# Side-chain replacements in an antibody Fv against toxin HicA

A lone cysteine, set between an aspartate and a pair of arginines, marks the site addressed here on toxin HicA from Chloroflexota. The site spans strands, loops and helices, and also includes leucines and several glutamates.

Target sequence: MTGLPPLKVREVVKGLQTLGFEKIRQKGGHAIFHHQDCRRALIPIHPAKTVSPYLLSDILKHLEIEENEFLRAAGRR

Starting antibody Fv: VH: QVQLQESGPGLVKPSETLSLTCTVSGFPVSKAPWHWVRQAPGKGLEWLGVISPELDTNYNTPFTSRLTISVDTSKNQFSLKLSSVTAADTAVYYCARARGSSLDHWGQGTLVTVSS VL: EIVLTQSPDFQSVTPKEKVTITCRASQSVYIILHWYQQKPDQSPKLLIKHVSTLLSGIPSRFSGSGSGTDFTLTINSLEAEDAATYYCQQAFRTPSTFGQGTKLEIK

A model of the two together, with the target as the first chain:
Amino acid sequence: MTGLPPLKVREVVKGLQTLGFEKIRQKGGHAIFHHQDCRRALIPIHPAKTVSPYLLSDILKHLEIEENEFLRAAGRR
Amino acid sequence: QVQLQESGPGLVKPSETLSLTCTVSGFPVSKAPWHWVRQAPGKGLEWLGVISPELDTNYNTPFTSRLTISVDTSKNQFSLKLSSVTAADTAVYYCARARGSSLDHWGQGTLVTVSS
Amino acid sequence: EIVLTQSPDFQSVTPKEKVTITCRASQSVYIILHWYQQKPDQSPKLLIKHVSTLLSGIPSRFSGSGSGTDFTLTINSLEAEDAATYYCQQAFRTPSTFGQGTKLEIK
């Protein structure tokens, strides 16, 4: 169970970009973010929507990013 | 506990291919990104490249035409090939595991000398 | 490519003194900045990840601070075993780069 609050898509994108990820492709309501160390994540991109805390927690676990570190990168801490 | 060990020839002739293997124990090679870093004698650290669990690679710019990193999951190893070597490629070569963006485990290093 | 410039290149220090090593990036790396220790004839050892997070087993006399372009590694009370070369590393943008190193020796 994650302690993440719901984040808006814009906040998730800001967090990823602050941590060195860049959008490389957008398709079907999703964007692929890629880090030059070859990590990548698929993010739903509807700007007015939030990313569920459950989905974001799974993404951060896969990327090995700590939740508080991500919140700071996204401007929420 | 995770351990990494580099192996390969210590002497390579100019223009030939430098080939090294990193043997990984205590962790599946398929479950992390793996890096090569080198250090010329008396000099600092130089990042060479990475291979991901998805087998994507990214190489430092001067090496893009000469460097290949690959994985052998059956032997739990990853390897480096650097073609067309010169004396400037003489260095200690390290393999390393990434967790996130940091390199938390390193091999002991192996010196490769490029000399005729 | 992002250049990391460390200062000083070399420092001879007395045990128990406070030591400060700086790392300056040519452009922002946000918090994707790590510190490594390399003792003579050994491989590098990760000390601090993401500016300020100490790895398990690293003595609390080590600390890190900074963000963006300016970063600091501090050793609050130097011990003899801290004689080593210290490197900062950015992993924000490819190619990942290291600072040129700061060598600490015991006076």
């Amino acid at each position: 169970m994650t302690g993440l609050p719901p984040l808006k898509v814009r906040e998730v994108v800001k967090g990823l970009q602050t941590l060195g990820f860049e959008k490389i492709r957008q398709k079907g309501g999703h964007a692929i973010f890629h880090h030059q160390d070859c990590r990548r994540a698929l993010i739903p991109i509807h700007p007015a929507k939030t990313v569920s805390p459950y989905l974001l927690s799974d993404i951060l676990k896969h990327l090995e990013i700590e939740e508080n570190e991500f919140l700071r990168a996204a401007g929420r801490r | 506990q995770v351990q990494l060990q580099e192996s390969g020839p210590g002497l390579v002739k100019p223009s030939e291919t430098l080939s090294l293997t990193c043997t990984v124990s205590g962790f599946p090679v398929s479950k992390a990104p793996w890096h090569w870093v080198r250090q010329a004698p008396g000099k600092g650290l130089e990042w060479l490249g990475v291979i991901s669990p998805e087998l994507d690679t990214n190489y430092n710019t001067p090496f893009t035409s000469r460097l290949t990193i690959s994985v052998d999951t059956s032997k739990n190893q990853f390897s480096l090939k650097l073609s067309s070597v010169t004396a400037a490629d003489t260095a200690v070569y390290y393999c390393a595991r990434a967790r996130g963006s940091s390199l938390d485990h390193w091999g002991q290093g192996t010196l490769v000398t490029v000399s005729s | 490519e992002i250049v990391l410039t460390q200062s000083p290149d070399f420092q001879s220090v007395t045990p128990k003194e406070k030591v400060t090593i700086t790392c300056r990036a040519s452009q922002s790396v946000y918090i994707i900045l790590h510190w490594y220790q390399q003792k003579p004839d050994q491989s590098p050892k990760l000390l601090i990840k993401h500016v300020s997070t100490l790895l398990s087993g690293i003595p609390s006399r080590f600390s890190g601070s900074g963000s963006g372009t300016d970063f600091t590694l501090t050793i609050n009370s130097l011990e003899a075993e801290d004689a080593a070369t210290y490197y900062c590393q950015q992993a924000f943008r490819t190619p990942s780069t290291f600072g040129q190193g700061t060598k600490l020796e015991i006076k």

All structures and changes in binding described here are computed predictions, and none is a measurement. Residues are numbered sequentially along each chain, without an antibody numbering scheme. Each round makes one replacement in the parent, the best design up to that point.

## 1. Light-chain F92H

The light-chain F92H variant is predicted to bind the target more weakly than the parent. In CDR-L3, F92 rests against target L19 and G20, a nonpolar patch suited to a phenyl ring. The smaller, more polar histidine may cover it less well, although the variant has no reliable pose to confirm this. F92 stays.

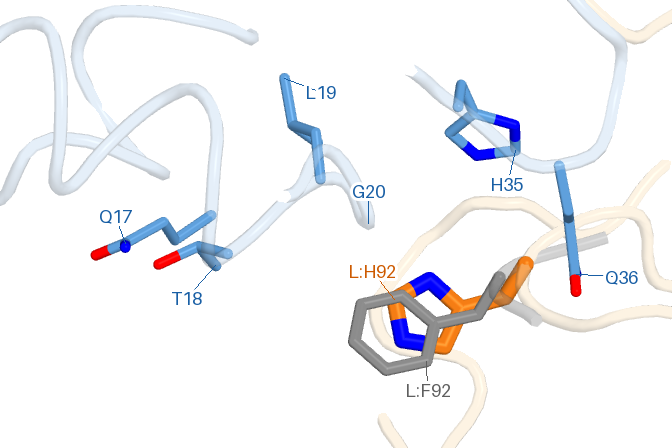
Light-chain F92H beside target L19, G20 and their neighbours, with the old side chain in gray, the new one in orange and target residues in blue. Dashes in these pictures mark polar contacts in a single prediction; only those that persist from model to model count as bonds in the text.

## 2. Light-chain Y30L

With light-chain Y30L in place, the binder is expected to underperform the parent. The CDR-L1 tyrosine lies against T18 in a target helix. Leucine cannot be placed with confidence, so it is only an inference that a flat ring fits this surface better than a branched aliphatic group. Y30 is kept.

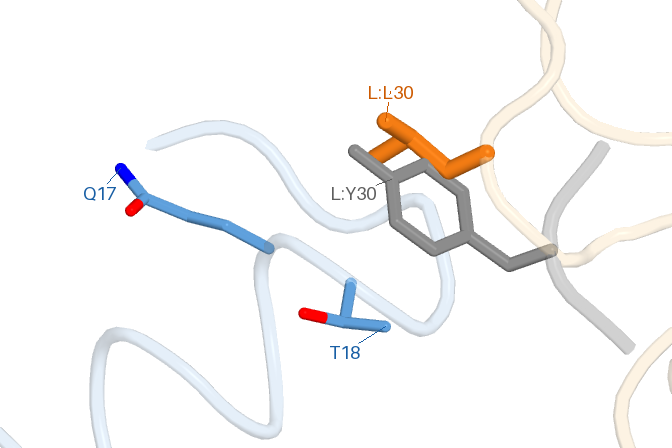
Light-chain Y30L near target Q17 and T18.

## 3. Heavy-chain R99L

The modelled interaction between the target and the heavy-chain R99L variant suffers. R99, in CDR-H3, lies along target E64 and forms a salt bridge with it. The variant's pose is uncertain, but leucine cannot pair with a carboxylate, and this parent probably depends on that pairing. The replacement is dropped.

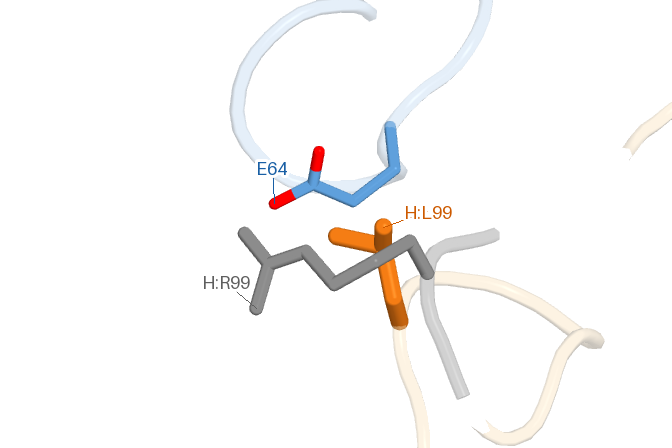
Heavy-chain R99L with target E64.

## 4. Heavy-chain G100N

All told, the heavy-chain G100N variant is predicted to bind about as well as the parent. The CDR-H3 glycine makes a backbone hydrogen bond to target E64, whereas asparagine bonds to target R39 and E69.

Elsewhere, heavy-chain P33 gains contact with target D37, and light-chain R93 with target G20 and E22. Heavy-chain R99 loses its packing against target E64, and light-chain A91 its backbone bond to target H35. Gains and losses seem to cancel, and G100 remains.

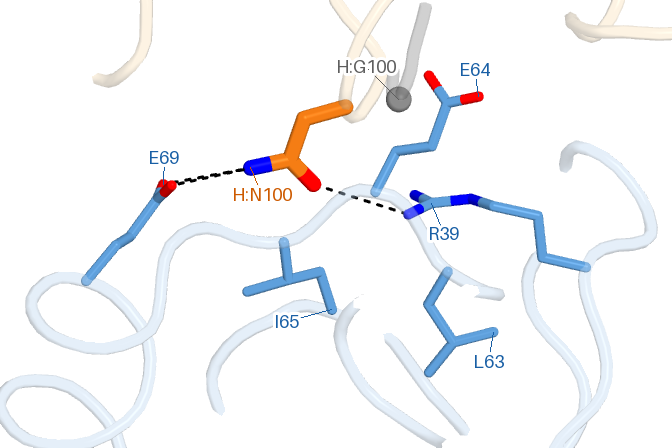
Heavy-chain G100N among target R39, L63, E64, I65 and E69.

## 5. Light-chain Y30F

With light-chain Y30F in place, the binder appears to match the parent in predicted binding. Phenylalanine keeps the contact with target T18 and also reaches target A73. Taken with the leucine result, this suggests that the ring matters and the hydroxyl is dispensable. The parent retains tyrosine.

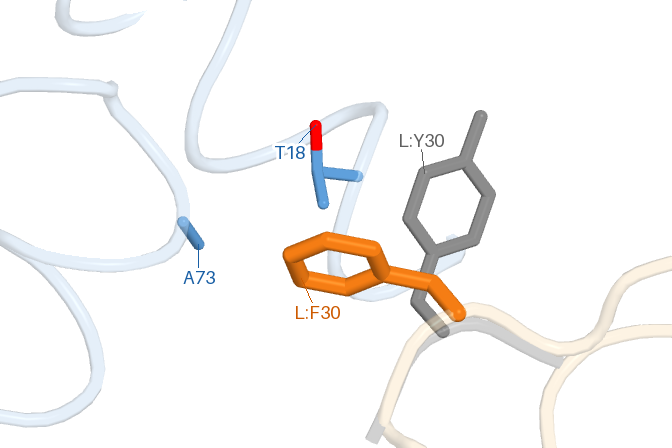
Light-chain Y30F with target T18 and A73.

## 6. Light-chain H50Y

The computed interaction is essentially unaffected by light-chain H50Y. In CDR-L2, H50 both touches target E69 and hydrogen-bonds to it. Tyrosine keeps only the packing, while light-chain T53 picks up a hydrogen bond to the same glutamate, which may compensate. The backbone bond from light-chain A91 to target H35 is lost. H50 stays.

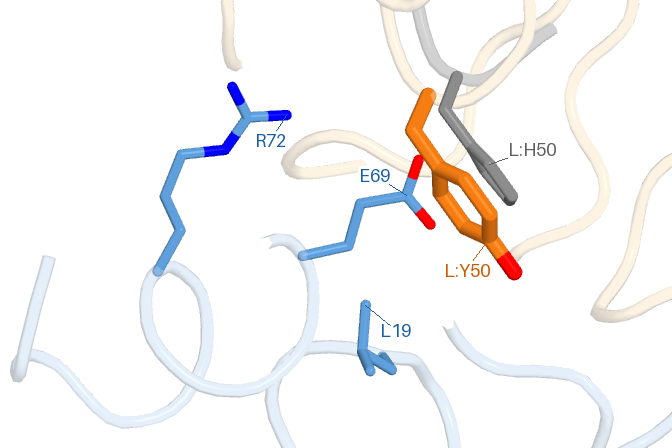
Light-chain H50Y near target L19, E69 and R72.

## 7. Heavy-chain R99N

The heavy-chain R99N variant is predicted to bind more weakly than the parent. Asparagine is polar, but lacks the charge and reach with which arginine engages target E64. No dependable pose emerges. Since a polar and a nonpolar replacement both fall short, the missing positive charge is a plausible common cause. R99 is kept.

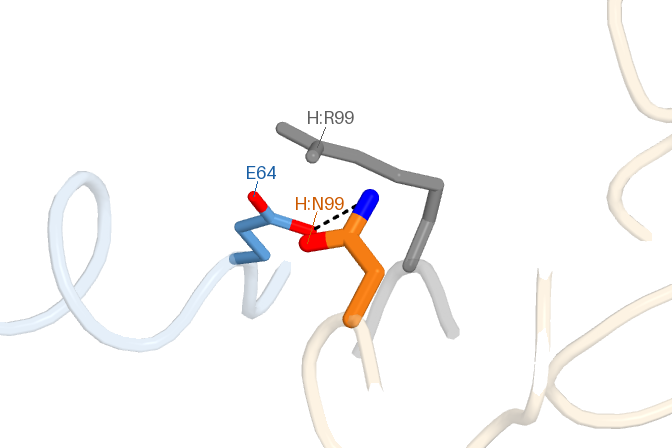
Heavy-chain R99N beside target E64.

## 8. Light-chain T94S

With light-chain T94S in place, the binder is predicted to outbind the parent. The CDR-L3 threonine sits against target Q36, which serine only grazes. The neighbouring light-chain R93, however, gains a hydrogen bond to the backbone of target G20 and packs against target E22, already its salt-bridge partner. Removing threonine's branching methyl group may let the loop settle more favourably. T94S is carried forward.

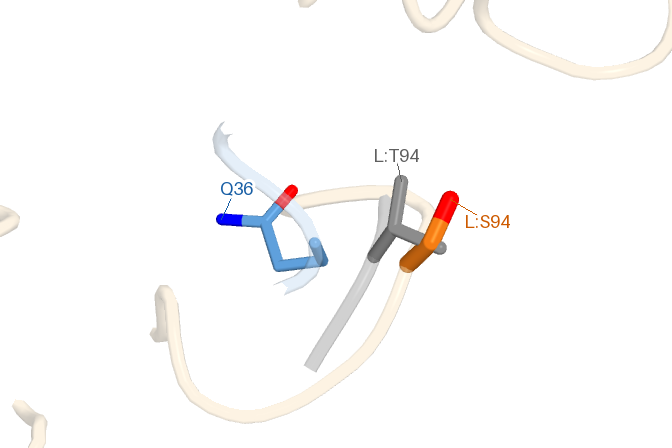
Light-chain T94S beside target Q36.

## 9. Heavy-chain P33R

The modelled interaction benefits greatly from heavy-chain P33R. Proline at this CDR-H1 position hardly reaches target D37. Arginine extends along target D37 and R39 and forms a salt bridge with target E64.

A long cationic side chain suits these acidic residues. That advantage apparently outweighs both the like charge of nearby target R39 and the lost contact between heavy-chain S52 and target C38. P33R joins light-chain T94S in the parent.

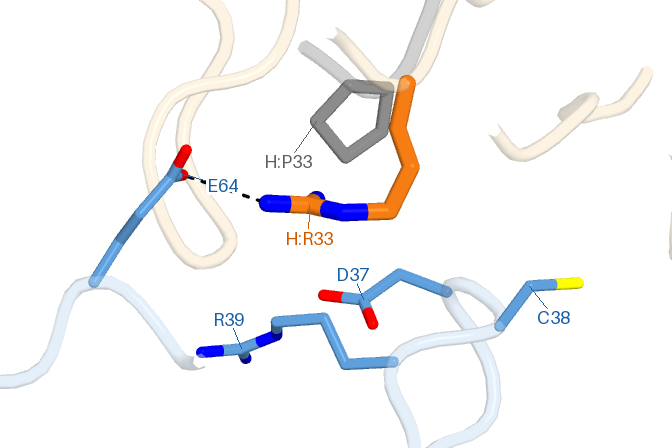
Heavy-chain P33R with target D37, C38, R39 and E64.

## 10. Heavy-chain T57I

The heavy-chain T57I variant is expected to bind much as the parent does. Threonine and isoleucine alike only brush target C38 from this CDR-H2 position. The side chain is probably too peripheral for its polarity to matter, and T57 remains.

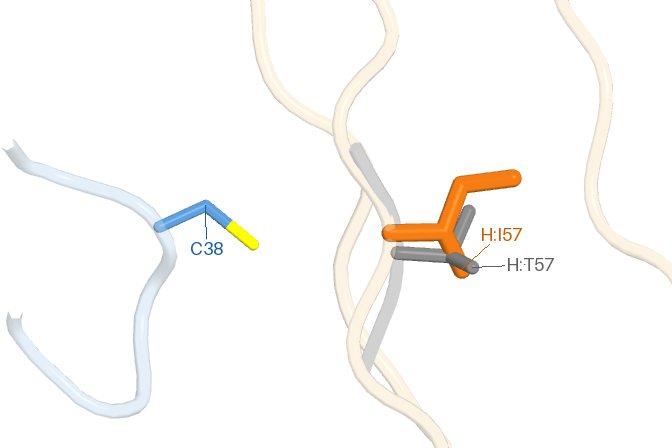
Heavy-chain T57I near target C38.

## 11. Heavy-chain R33L

With heavy-chain R33L in place, the binder falls far below the parent in predicted binding. Leucine still lies against target D37 and R39 and removes the close approach of like charges, but it loses the salt bridge to target E64. Nonpolar contact alone seems a poor substitute on this charged surface. R33 stays.

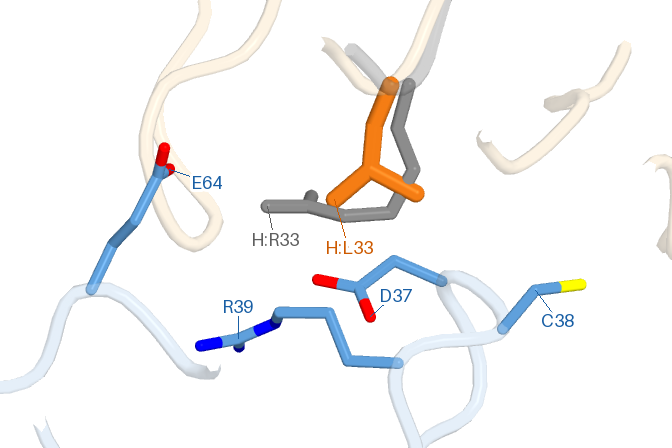
Heavy-chain R33L among target D37, C38, R39 and E64.

## 12. Heavy-chain R99N

In the current parent, the computed interaction is largely unaffected by heavy-chain R99N. The salt bridge from position 99 to target E64 disappears, and asparagine makes only marginal contact.

The same replacement is unfavourable in round 7, where the parent lacks heavy-chain R33. That arginine can also pair with target E64 and may make R99 less necessary. With no gain predicted, R99 is retained.

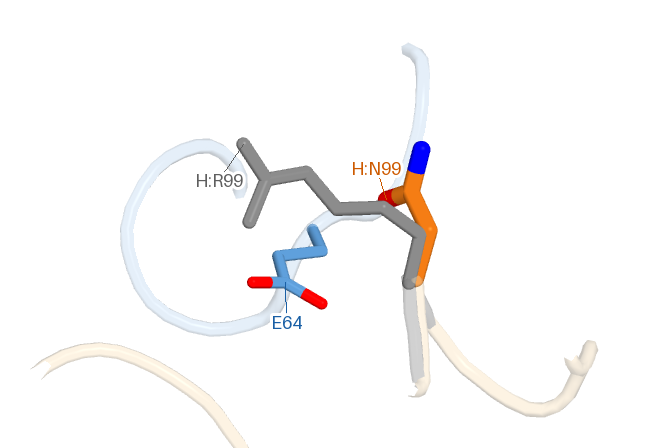
Heavy-chain R99N with target E64.

## 13. Heavy-chain R33K

The heavy-chain R33K variant is predicted to bind far more weakly than the parent. Lysine reproduces arginine's packing against target D37 and R39, its proximity to the latter's charge, and its salt bridge to target E64. The contacts therefore do not explain the loss. Arginine's flat guanidinium group may offer stacking or hydrogen-bond geometry that lysine, leucine and proline all lack. R33 is kept.

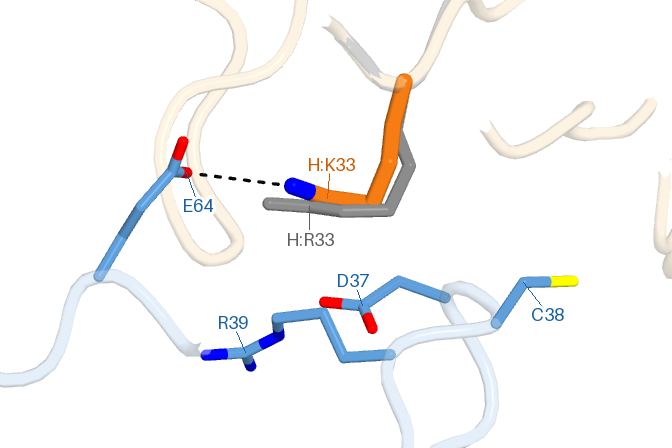
Heavy-chain R33K beside target D37, C38, R39 and E64.

## 14. Light-chain I32V

With light-chain I32V in place, the binder is expected to outbind the parent. Both residues contact target L19 from CDR-L1, and the differences arise elsewhere. Light-chain K49, a framework residue, gains a salt bridge to target E69, and light-chain H50 gains a backbone hydrogen bond with target R72. The smaller valine may allow this part of the light chain to approach the target helix more closely. I32V enters the parent.

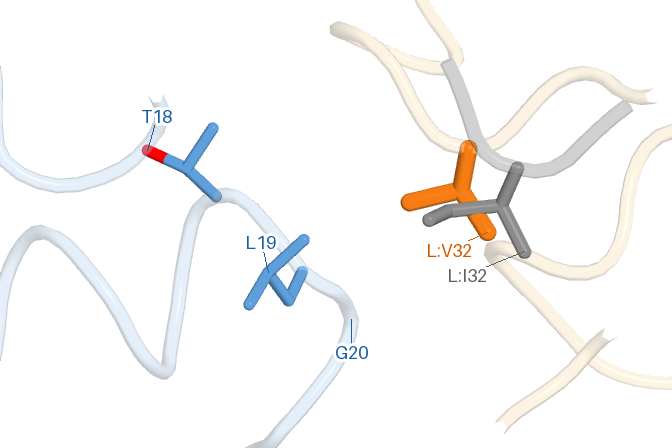
Light-chain I32V with target T18, L19 and G20.

## 15. Heavy-chain D56E

The predicted interaction changes little with heavy-chain D56E. The CDR-H2 aspartate touches target C38 and pairs with target R40. The longer glutamate does the same, and also packs against and hydrogen-bonds to target H34. Heavy-chain R99 meanwhile loses its packing against target E64, which may offset the addition. D56 remains.

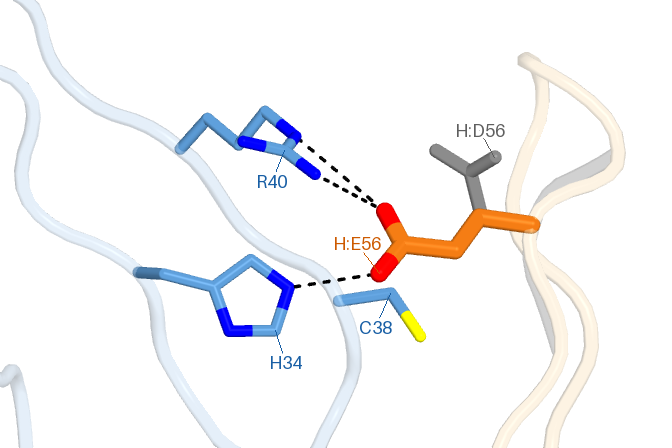
Heavy-chain D56E near target H34, C38 and R40.

## 16. Light-chain F92R

All told, the light-chain F92R variant is predicted to bind about as strongly as the parent. Arginine gives up phenylalanine's contact with target L19, keeps that with G20, and hydrogen-bonds to the backbone of target Q17 and T18. These bonds plausibly repay the lost nonpolar contact, an exchange that histidine may be too short to make. F92 stays.

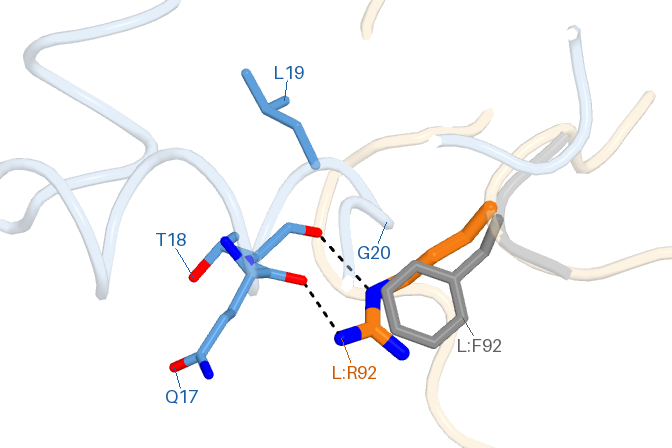
Light-chain F92R alongside target Q17, T18, L19 and G20.

## 17. Light-chain V32Y

With light-chain V32Y in place, the binder is predicted to underperform the parent by a wide margin. Tyrosine still meets target L19 and adds a hydrogen bond to target E69. However, that glutamate loses its salt bridge with light-chain K49 and its hydrogen bond with light-chain H50, while light-chain I31 parts from target L19.

Heavy-chain R33 gains a salt bridge to target D37, and heavy-chain V50 and S52 gain contact with target C38. The bulky ring seems to shift the Fv, at a cost that these gains do not cover. V32 is kept.

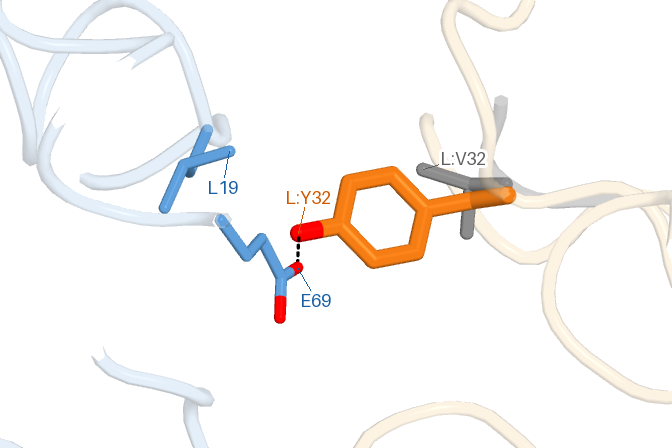
Light-chain V32Y with target L19 and E69, the parent superimposed on the variant's pose.

## 18. Light-chain S94H

The modelled interaction is about the same with light-chain S94H. In the current parent, serine rests against target Q36, and histidine does likewise. The position appears to have room for a larger residue, so threonine's disadvantage may come from its branching rather than its size. S94 remains.

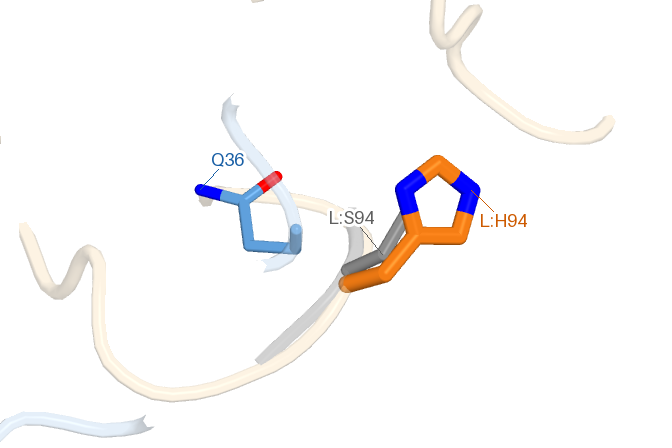
Light-chain S94H beside target Q36.

## The final design and what the target favours

The best design overall is the parent established in round 14. It carries heavy-chain P33R and light-chain I32V/T94S, and is predicted to bind far more strongly than the starting Fv, through a confidently modelled interface.

Final sequence: VH: QVQLQESGPGLVKPSETLSLTCTVSGFPVSKARWHWVRQAPGKGLEWLGVISPELDTNYNTPFTSRLTISVDTSKNQFSLKLSSVTAADTAVYYCARARGSSLDHWGQGTLVTVSS VL: EIVLTQSPDFQSVTPKEKVTITCRASQSVYIVLHWYQQKPDQSPKLLIKHVSTLLSGIPSRFSGSGSGTDFTLTINSLEAEDAATYYCQQAFRSPSTFGQGTKLEIK

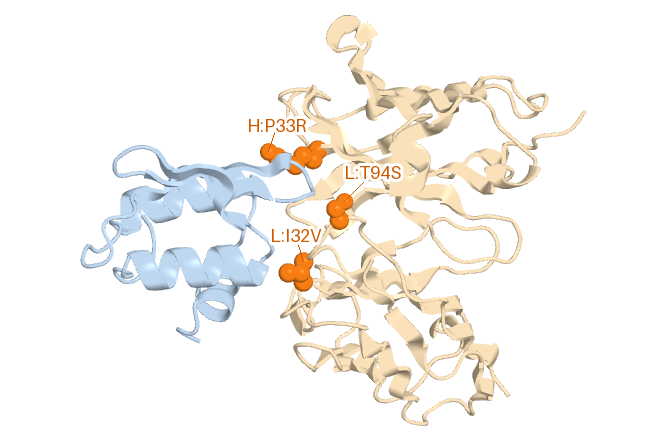
The whole final complex, with the target in pale blue, the binder in pale orange and side chains that differ from the start as orange spheres.

On the heavy chain, the predictions favour arginine at position 33 above all. It packs against target R39 in the final model, although the salt bridge to target E64 seen in other poses is absent there, so its mechanism remains uncertain. Heavy-chain R99 pairs with target E64 and seems most important when R33 is missing. Either acidic residue at heavy-chain position 56 serves target R40.

On the light chain, the predictions favour a compact valine at position 32 against target L19, with light-chain K49 and H50 free to engage target E69. Position 30 prefers an aromatic ring against target T18. Position 92 accepts phenylalanine for packing or arginine for bonds to the target backbone, and position 94 accepts serine or histidine beside target Q36.

The predictions argue most strongly against proline, leucine or lysine at heavy-chain position 33 and tyrosine at light-chain position 32. They also disfavour light-chain L30, I32, H92 and T94, and designs that leave target E64 without a nearby binder arginine.